The target was YigI, a medium/long-chain acyl-CoA thioesterase from Bacillales: MIDAKLLDVRKKFEDSPYFQFLGIEILSFEEGNVETKLQVKEDFMNTNGTLHGGVHASMIDFVMGMTIVSKTKIKCNTMNLNIHYIKPVLTGDIFAKGFIVHEGYKTIVVEGILYDKEGELIAKGSGTFKLMRGK

The starting binder was a nanobody of 120 residues: EVQLVESGGGLVQPGGSLRLSCAASGFTFENYLMSWVRQAPGKGLEWIGKILSESVIVYNPSLKSLVTISRDNSKNTLYLQMNSLRAEDTATYYCATANPFESYSGMEYWGQGTTVTVSS

In silico complex, binder last:
Amino acid sequence: MIDAKLLDVRKKFEDSPYFQFLGIEILSFEEGNVETKLQVKEDFMNTNGTLHGGVHASMIDFVMGMTIVSKTKIKCNTMNLNIHYIKPVLTGDIFAKGFIVHEGYKTIVVEGILYDKEGELIAKGSGTFKLMRGK
Amino acid sequence: EVQLVESGGGLVQPGGSLRLSCAASGFTFENYLMSWVRQAPGKGLEWIGKILSESVIVYNPSLKSLVTISRDNSKNTLYLQMNSLRAEDTATYYCATANPFESYSGMEYWGQGTTVTVSS
């Protein structure tokens, strides 16, 4: 019923110090289907009083990597990440989902979105990840 | 190919309740934005609501108290629960979907609709 490898993969992300620092919460963690949430903290604000763009990037990178590992069970590293910032975030919870676009032997192309509680896009990203086959 | 098939429409008395279903195939259901839209006879399209996940569901404010949207990813099915139905809720009800990464507005794929008639 519950996939032990999925639980192990999930725990490794949850035990990550940076994951814990950001306070990311996993809402769904199934093969190829990962949704996360982050409660915006005042400490995450840029000098203009909106959420620092590095937080958007961190959430998208995590959800992409999590989506990849949830399906492949293979560790991966980010090779590139391109992010389009659509609207600023002032407060509230933000959500992320990842989508595998192309699964190659050593590389995976993946997309991700950030959205608010109203379902409106905050940011979207694309990236290429390297699978760490054989370690 | 993407297919959406609505069901559960029919005749219902005012004050009654009805649950509509939308069976989906041809895409990874859990990754897609799903919506309900209705069209009363002779009227334009009226958006009812959308669902990205069980945590992110957005309703048309004028209908929020009357409807509940849910989805069952294990059955590839979208639901619309309607309560306290009135004659003005008579319409054809459509489910629609879009890839949330690529969709900023408008739905890419539509079902053929199911008709709900509210009449005494």

The site lay across several target strands, including Glu35, Lys97, Phe99, Glu111, Ile113 and Tyr115, and an acidic loop running from Asp116 to Leu121. Numbering is sequential along each chain, with no antibody scheme applied. Every structure and binding effect here was computed, and none was measured.

We began with E30D, in the binder's CDR1. The starting design had no reliable pose, so Glu30 had no assignable contacts. Predicted binding held steady. The pose remained uncertain with the shorter acid, and the starting design stayed as the parent sequence, the best so far and the basis for the next mutant.

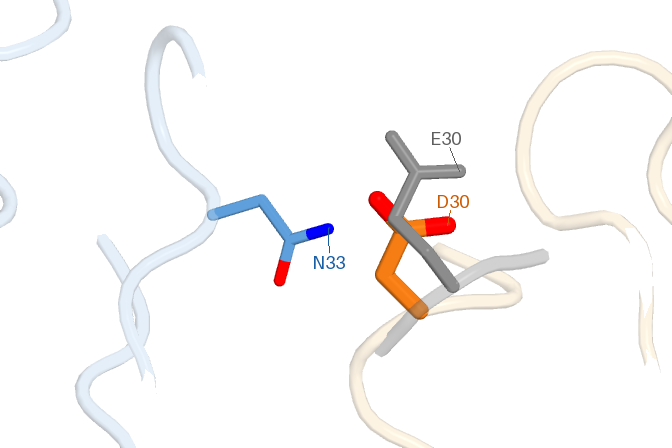
E30D is shown near target Asn33, with the old side chain gray, the new one orange and the target blue. Here and below, any dashes link polar atoms that lie close in one sampled model; the text counts only contacts that most of the models share.

Next came L52I and S55R in CDR2, again with no known contacts to start from. The predicted effect was weaker binding. This mutant could not be placed reliably either, so we had no structural explanation.

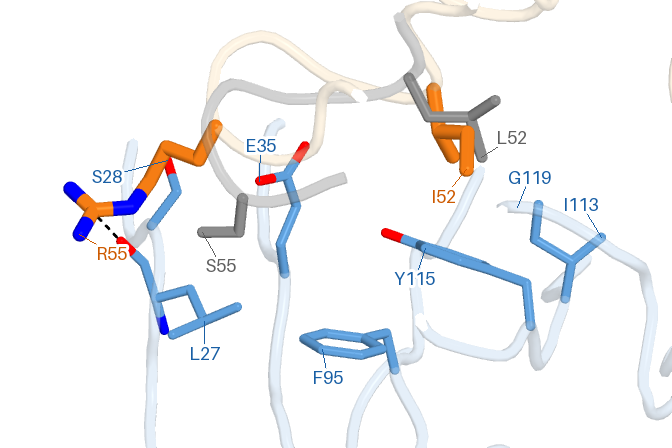
L52I and S55R are shown with target Leu27, Glu35, Phe95 and Tyr115.

For E30W, which replaced the same unplaced glutamate, the prediction was a large gain of affinity. A credible pose emerged, with binder Trp30 lying against target Asn33 and making a backbone hydrogen bond to target Lys97. The broad indole ring probably offered a packing surface that neither acid could. This mutant became the parent sequence.

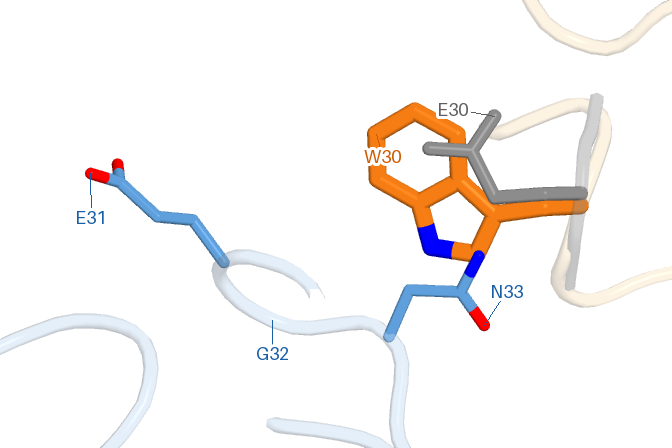
E30W is shown beside target Glu31, Gly32 and Asn33.

Given W30S, which exchanged the ring on target Asn33 for a small hydroxyl, the nanobody was expected to bind less well. Serine kept the backbone bond to target Lys97 but lost the packing, suggesting that the ring itself mattered.

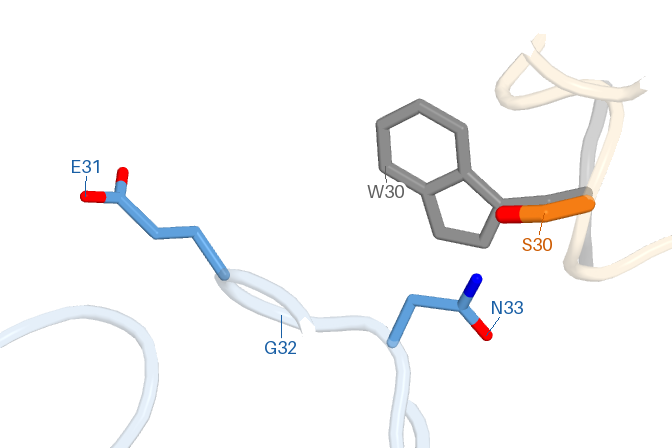
W30S is shown beside target Glu31, Gly32 and Asn33.

Another mutant combined W30N with F101L. Binder Trp30 had rested on target Asn33, while Phe101 in CDR3 had covered target Glu111, Gly112, Ile113, Lys124 and Gly125. The pair was a setback for predicted binding. Asn30 only grazed the target, and Leu101 packed against target Phe99, Glu111 and Ile113, keeping a backbone bond to Lys124. Losing the tryptophan may have been enough, but the two effects could not be separated.

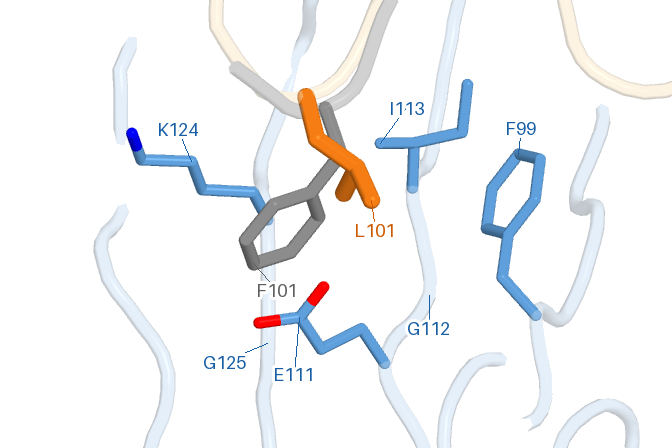
F101L is shown among target Phe99, Glu111, Ile113 and Lys124.

K50Y replaced a CDR2 lysine that formed a salt bridge with target Glu120. It left the modelled binder less sticky. Tyrosine hydrogen-bonded to the backbone of target Glu118, which apparently did not make up for losing a positive charge beside the acidic loop.

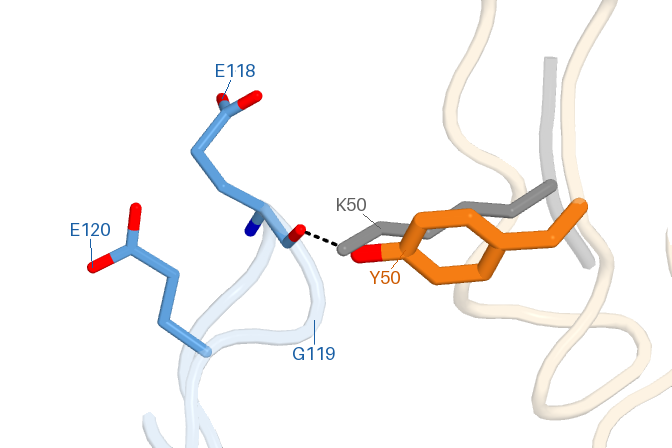
K50Y is shown with target Glu118, Gly119 and Glu120.

F101D put an acid in place of the ring lying over target Glu111 and Ile113. Predicted binding deteriorated sharply, and no dependable pose remained. A carboxylate was probably ill suited to a partly greasy patch that already held a negative charge.

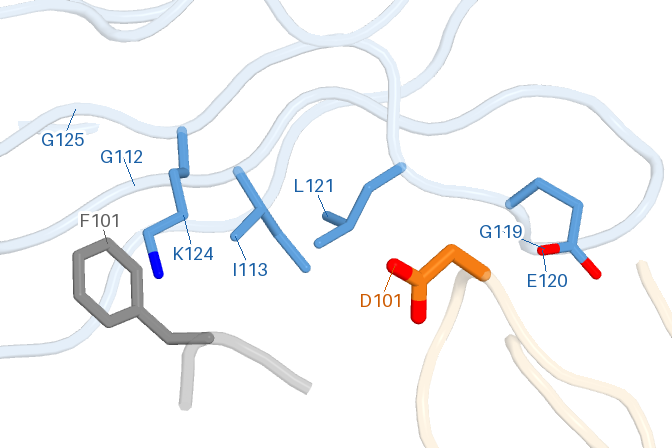
F101D is laid onto the parent's pose, near target Ile113, Glu120, Leu121 and Lys124.

We then came to S55Y with Y104L. Binder Ser55 had only brushed target Leu27, Glu35 and Phe95, and Tyr104 in CDR3 had scarcely reached target Glu120 and Leu121. The predicted effect was much stronger binding. Tyr55 lay against target Leu27, hydrogen-bonded to its backbone, and made a backbone bond to target Lys117. Leu104 settled onto target Glu120 and Leu121, while binder Lys50 traded its salt bridge for a bond to the backbone of target Gly119. A closer fit around the loop may explain the gain, though either replacement could have contributed. Both entered the parent sequence.

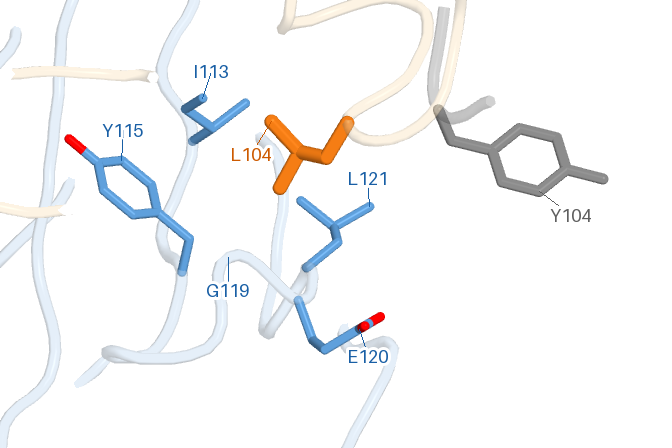
Y104L is shown near target Tyr115, Glu120 and Leu121, with the old binder laid onto the new pose.

For S53M, at a CDR2 serine hydrogen-bonded to target Glu35, the prediction was a loss of affinity. Methionine packed against target Glu35 and Lys97, and new contacts appeared nearby, but binder Tyr55 lost its backbone bond to target Lys117. A small hydroxyl seemed to suit this charged spot better than a long nonpolar chain.

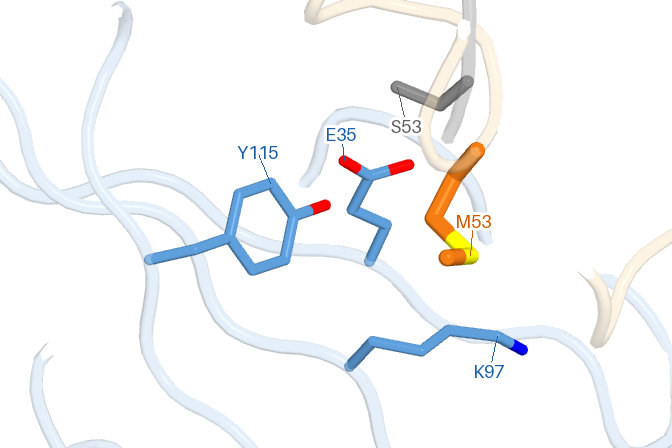
S53M is shown with target Glu35, Lys97 and Tyr115.

With L104S, which removed the leucine resting on target Glu120 and Leu121, the nanobody was expected to bind worse. Serine found no lasting contact. Binder Lys50 returned from target Gly119 to its salt bridge, and binder Tyr55 and Phe101 each lost some contact. The leucine therefore probably helped seat the wider interface.

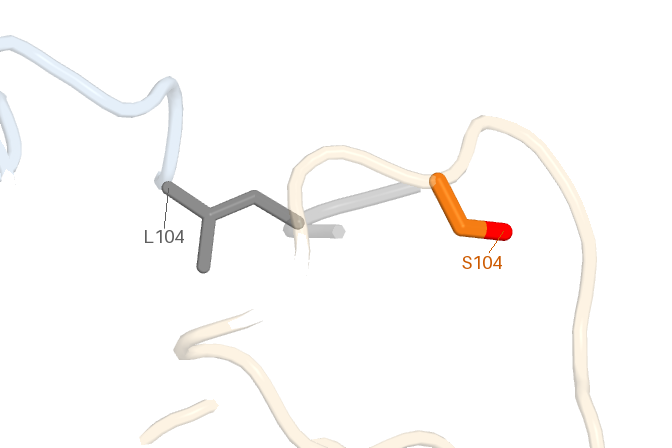
L104S is shown with the old binder laid onto the new pose and no target residue near enough to draw.

K50Y came up again, now at a lysine that lay against target Gly119 and bonded to its backbone. In this parent sequence it was a major setback for predicted binding. Tyrosine kept the hydrogen bond but lost the packing. As before, the acidic loop may have favored a flexible, positive side chain, even without a direct salt bridge.

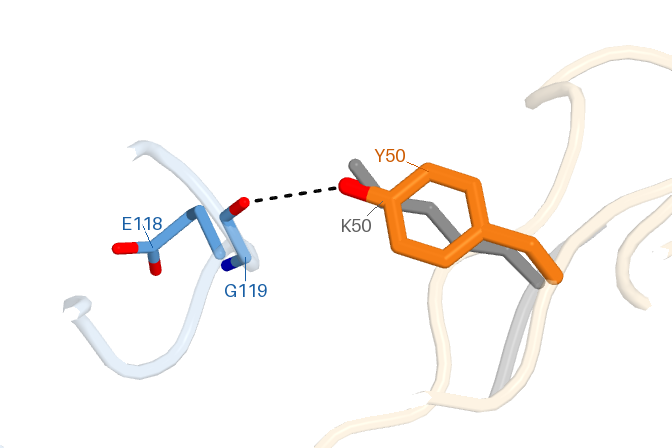
K50Y is shown beside target Glu118 and Gly119.

F101Y added a hydroxyl to the ring covering target Glu111, Gly112, Ile113 and Lys124. The modelled binder came out about as sticky as before. Tyrosine preserved those contacts and reached target Gly125, bonding to its backbone, but that bond perhaps only repaid the cost of taking the hydroxyl out of water. The parent sequence kept phenylalanine.

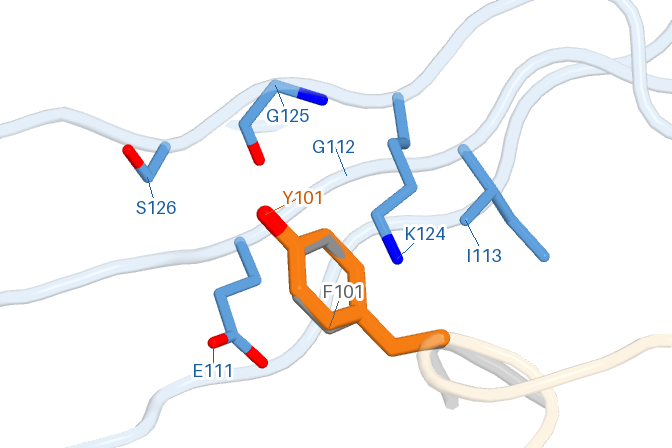
F101Y is shown among target Glu111, Ile113, Lys124 and Gly125.

N31I and L52I changed residues that lay against target Phe99 and Tyr115, respectively. Predicted binding fell steeply. Both contacts survived, and Ile52 added packing on target Gly119 and a backbone bond to Lys97, although binder Pro100 slipped off target Phe99. The contacts did not readily explain so large a loss.

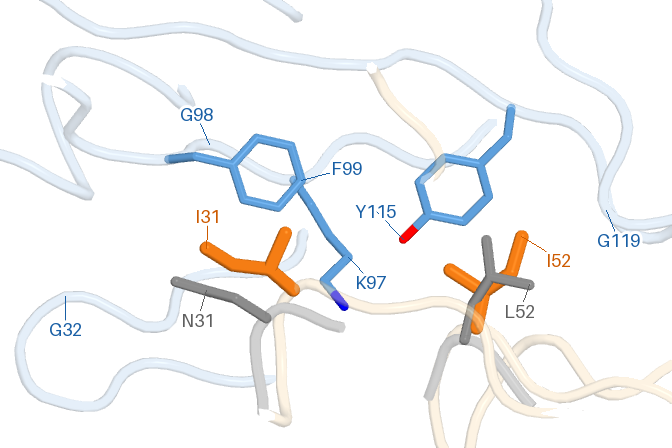
N31I and L52I are shown with target Lys97, Phe99, Tyr115 and Gly119.

Y55A removed the ring that packed against and bonded to target Leu27. Binding was expected to get neither stronger nor weaker. Alanine touched target Phe95 and kept the backbone bond to Lys117. The ring thus looked dispensable, hinting that Leu104 mattered more in the earlier pair. Tyr55 stayed in the parent sequence.

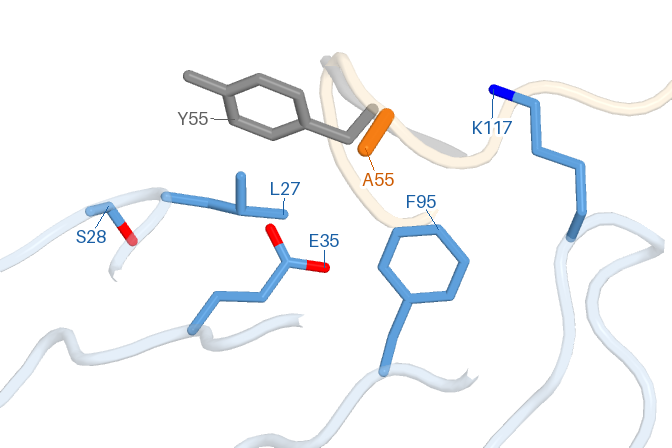
Y55A is shown with target Leu27, Phe95 and Lys117.

For P100G, at a CDR3 proline seated on target Phe99 and Ile113, the prediction was a large loss of affinity. Glycine made no stable contact, and the bonds from binder Lys50 and Tyr55 to the target's acidic loop disappeared. Lost nonpolar surface and a floppier backbone were both plausible causes.

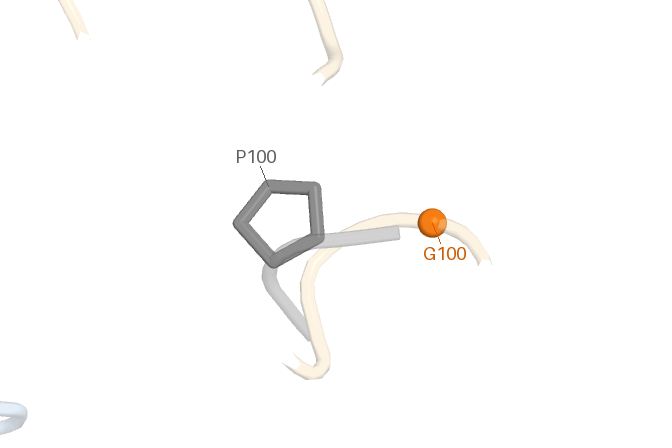
P100G is shown with the old binder laid onto the new pose and no target residue within drawing distance.

Given N31G, which removed the side chain lying on target Phe99, the nanobody was expected to bind more weakly. Glycine hardly reached target Lys97 and Phe99. Binder Trp30 and Leu52 gained contacts, while Tyr55 lost its bond to target Leu27. Position 31 seemed to need a side chain, whether for packing or to steady CDR1.

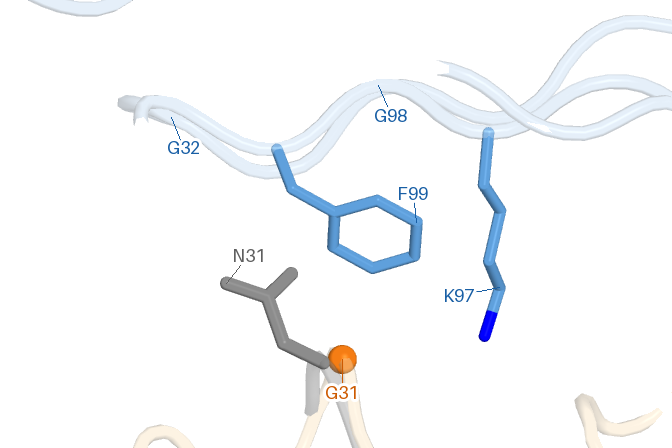
N31G is shown near target Gly32, Lys97 and Phe99.

F101D with E102I replaced both the ring over target Ile113 and a glutamate that skimmed target Lys124. The pair made the modelled binder far less sticky. Asp101 sat close to target Glu111, Ile102 found no steady partner, and contacts loosened elsewhere. Repulsion between the acids was a likely cause, consistent with F101D alone.

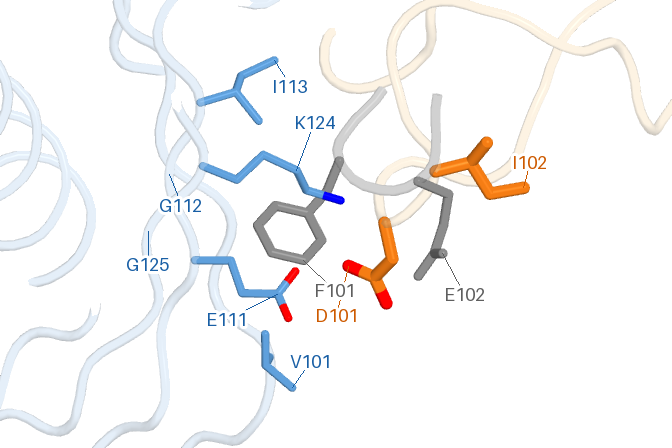
F101D and E102I are shown with target Glu111, Ile113 and Lys124.

P100L with F101M changed the proline on target Phe99 and Ile113, and the ring on target Glu111, Gly112, Ile113 and Lys124. Predicted binding improved. Leu100 packed against target Lys97 and Phe99, and Met101 also met Phe99 while keeping the backbone bond to Lys124. Binder Leu52 and Val56 gained packing on target Gly119 and Lys117, respectively. Gathering nonpolar side chains around Phe99 may have helped, though neither replacement was tested alone. Both were kept.

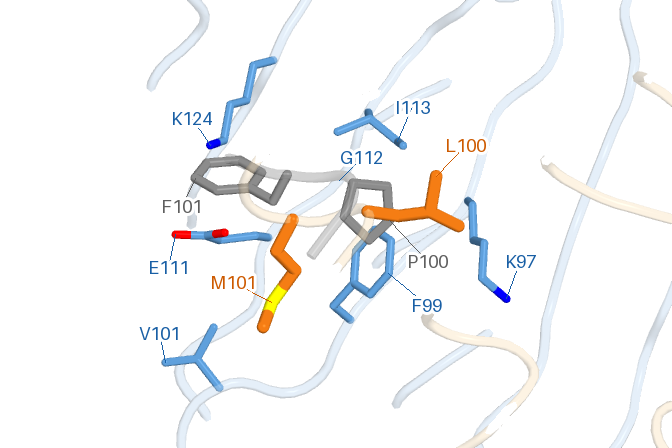
P100L and F101M are shown among target Lys97, Phe99, Ile113 and Lys124.

That mutant ranked best overall, far above the start in predicted binding, and had a confidently modelled interface. It carried E30W, S55Y, P100L, F101M and Y104L: EVQLVESGGGLVQPGGSLRLSCAASGFTFWNYLMSWVRQAPGKGLEWIGKILSEYVIVYNPSLKSLVTISRDNSKNTLYLQMNSLRAEDTATYYCATANLMESLSGMEYWGQGTTVTVSS

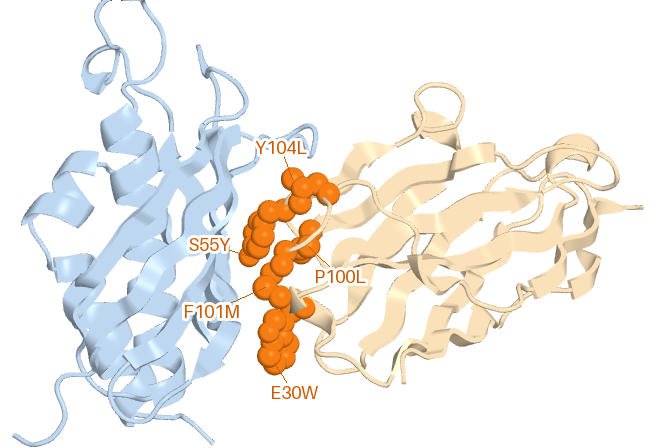
The final complex is shown with the target pale blue, the binder pale orange and the side chains that differ from the start as orange spheres.

So what did this target want? In CDR1, the predictions favored tryptophan at 30 against target Asn33, and asparagine at 31 against target Phe99. In CDR2, they favored lysine at 50 beside the acidic loop and a small hydrogen-bonding serine at 53 for target Glu35, while 55 accepted tyrosine or alanine. Leucine at 52, on target Tyr115, was the safer choice, although isoleucine was only tried alongside other replacements. In CDR3, they favored nonpolar side chains at 100 and 101, either proline with an aromatic ring or, better, leucine with methionine around target Phe99, together with leucine at 104 against target Tyr115 and Leu121. They argued against an acid at 30 or 101, glycine at 31 or 100, serine at 30 or 104, tyrosine at 50 and methionine at 53.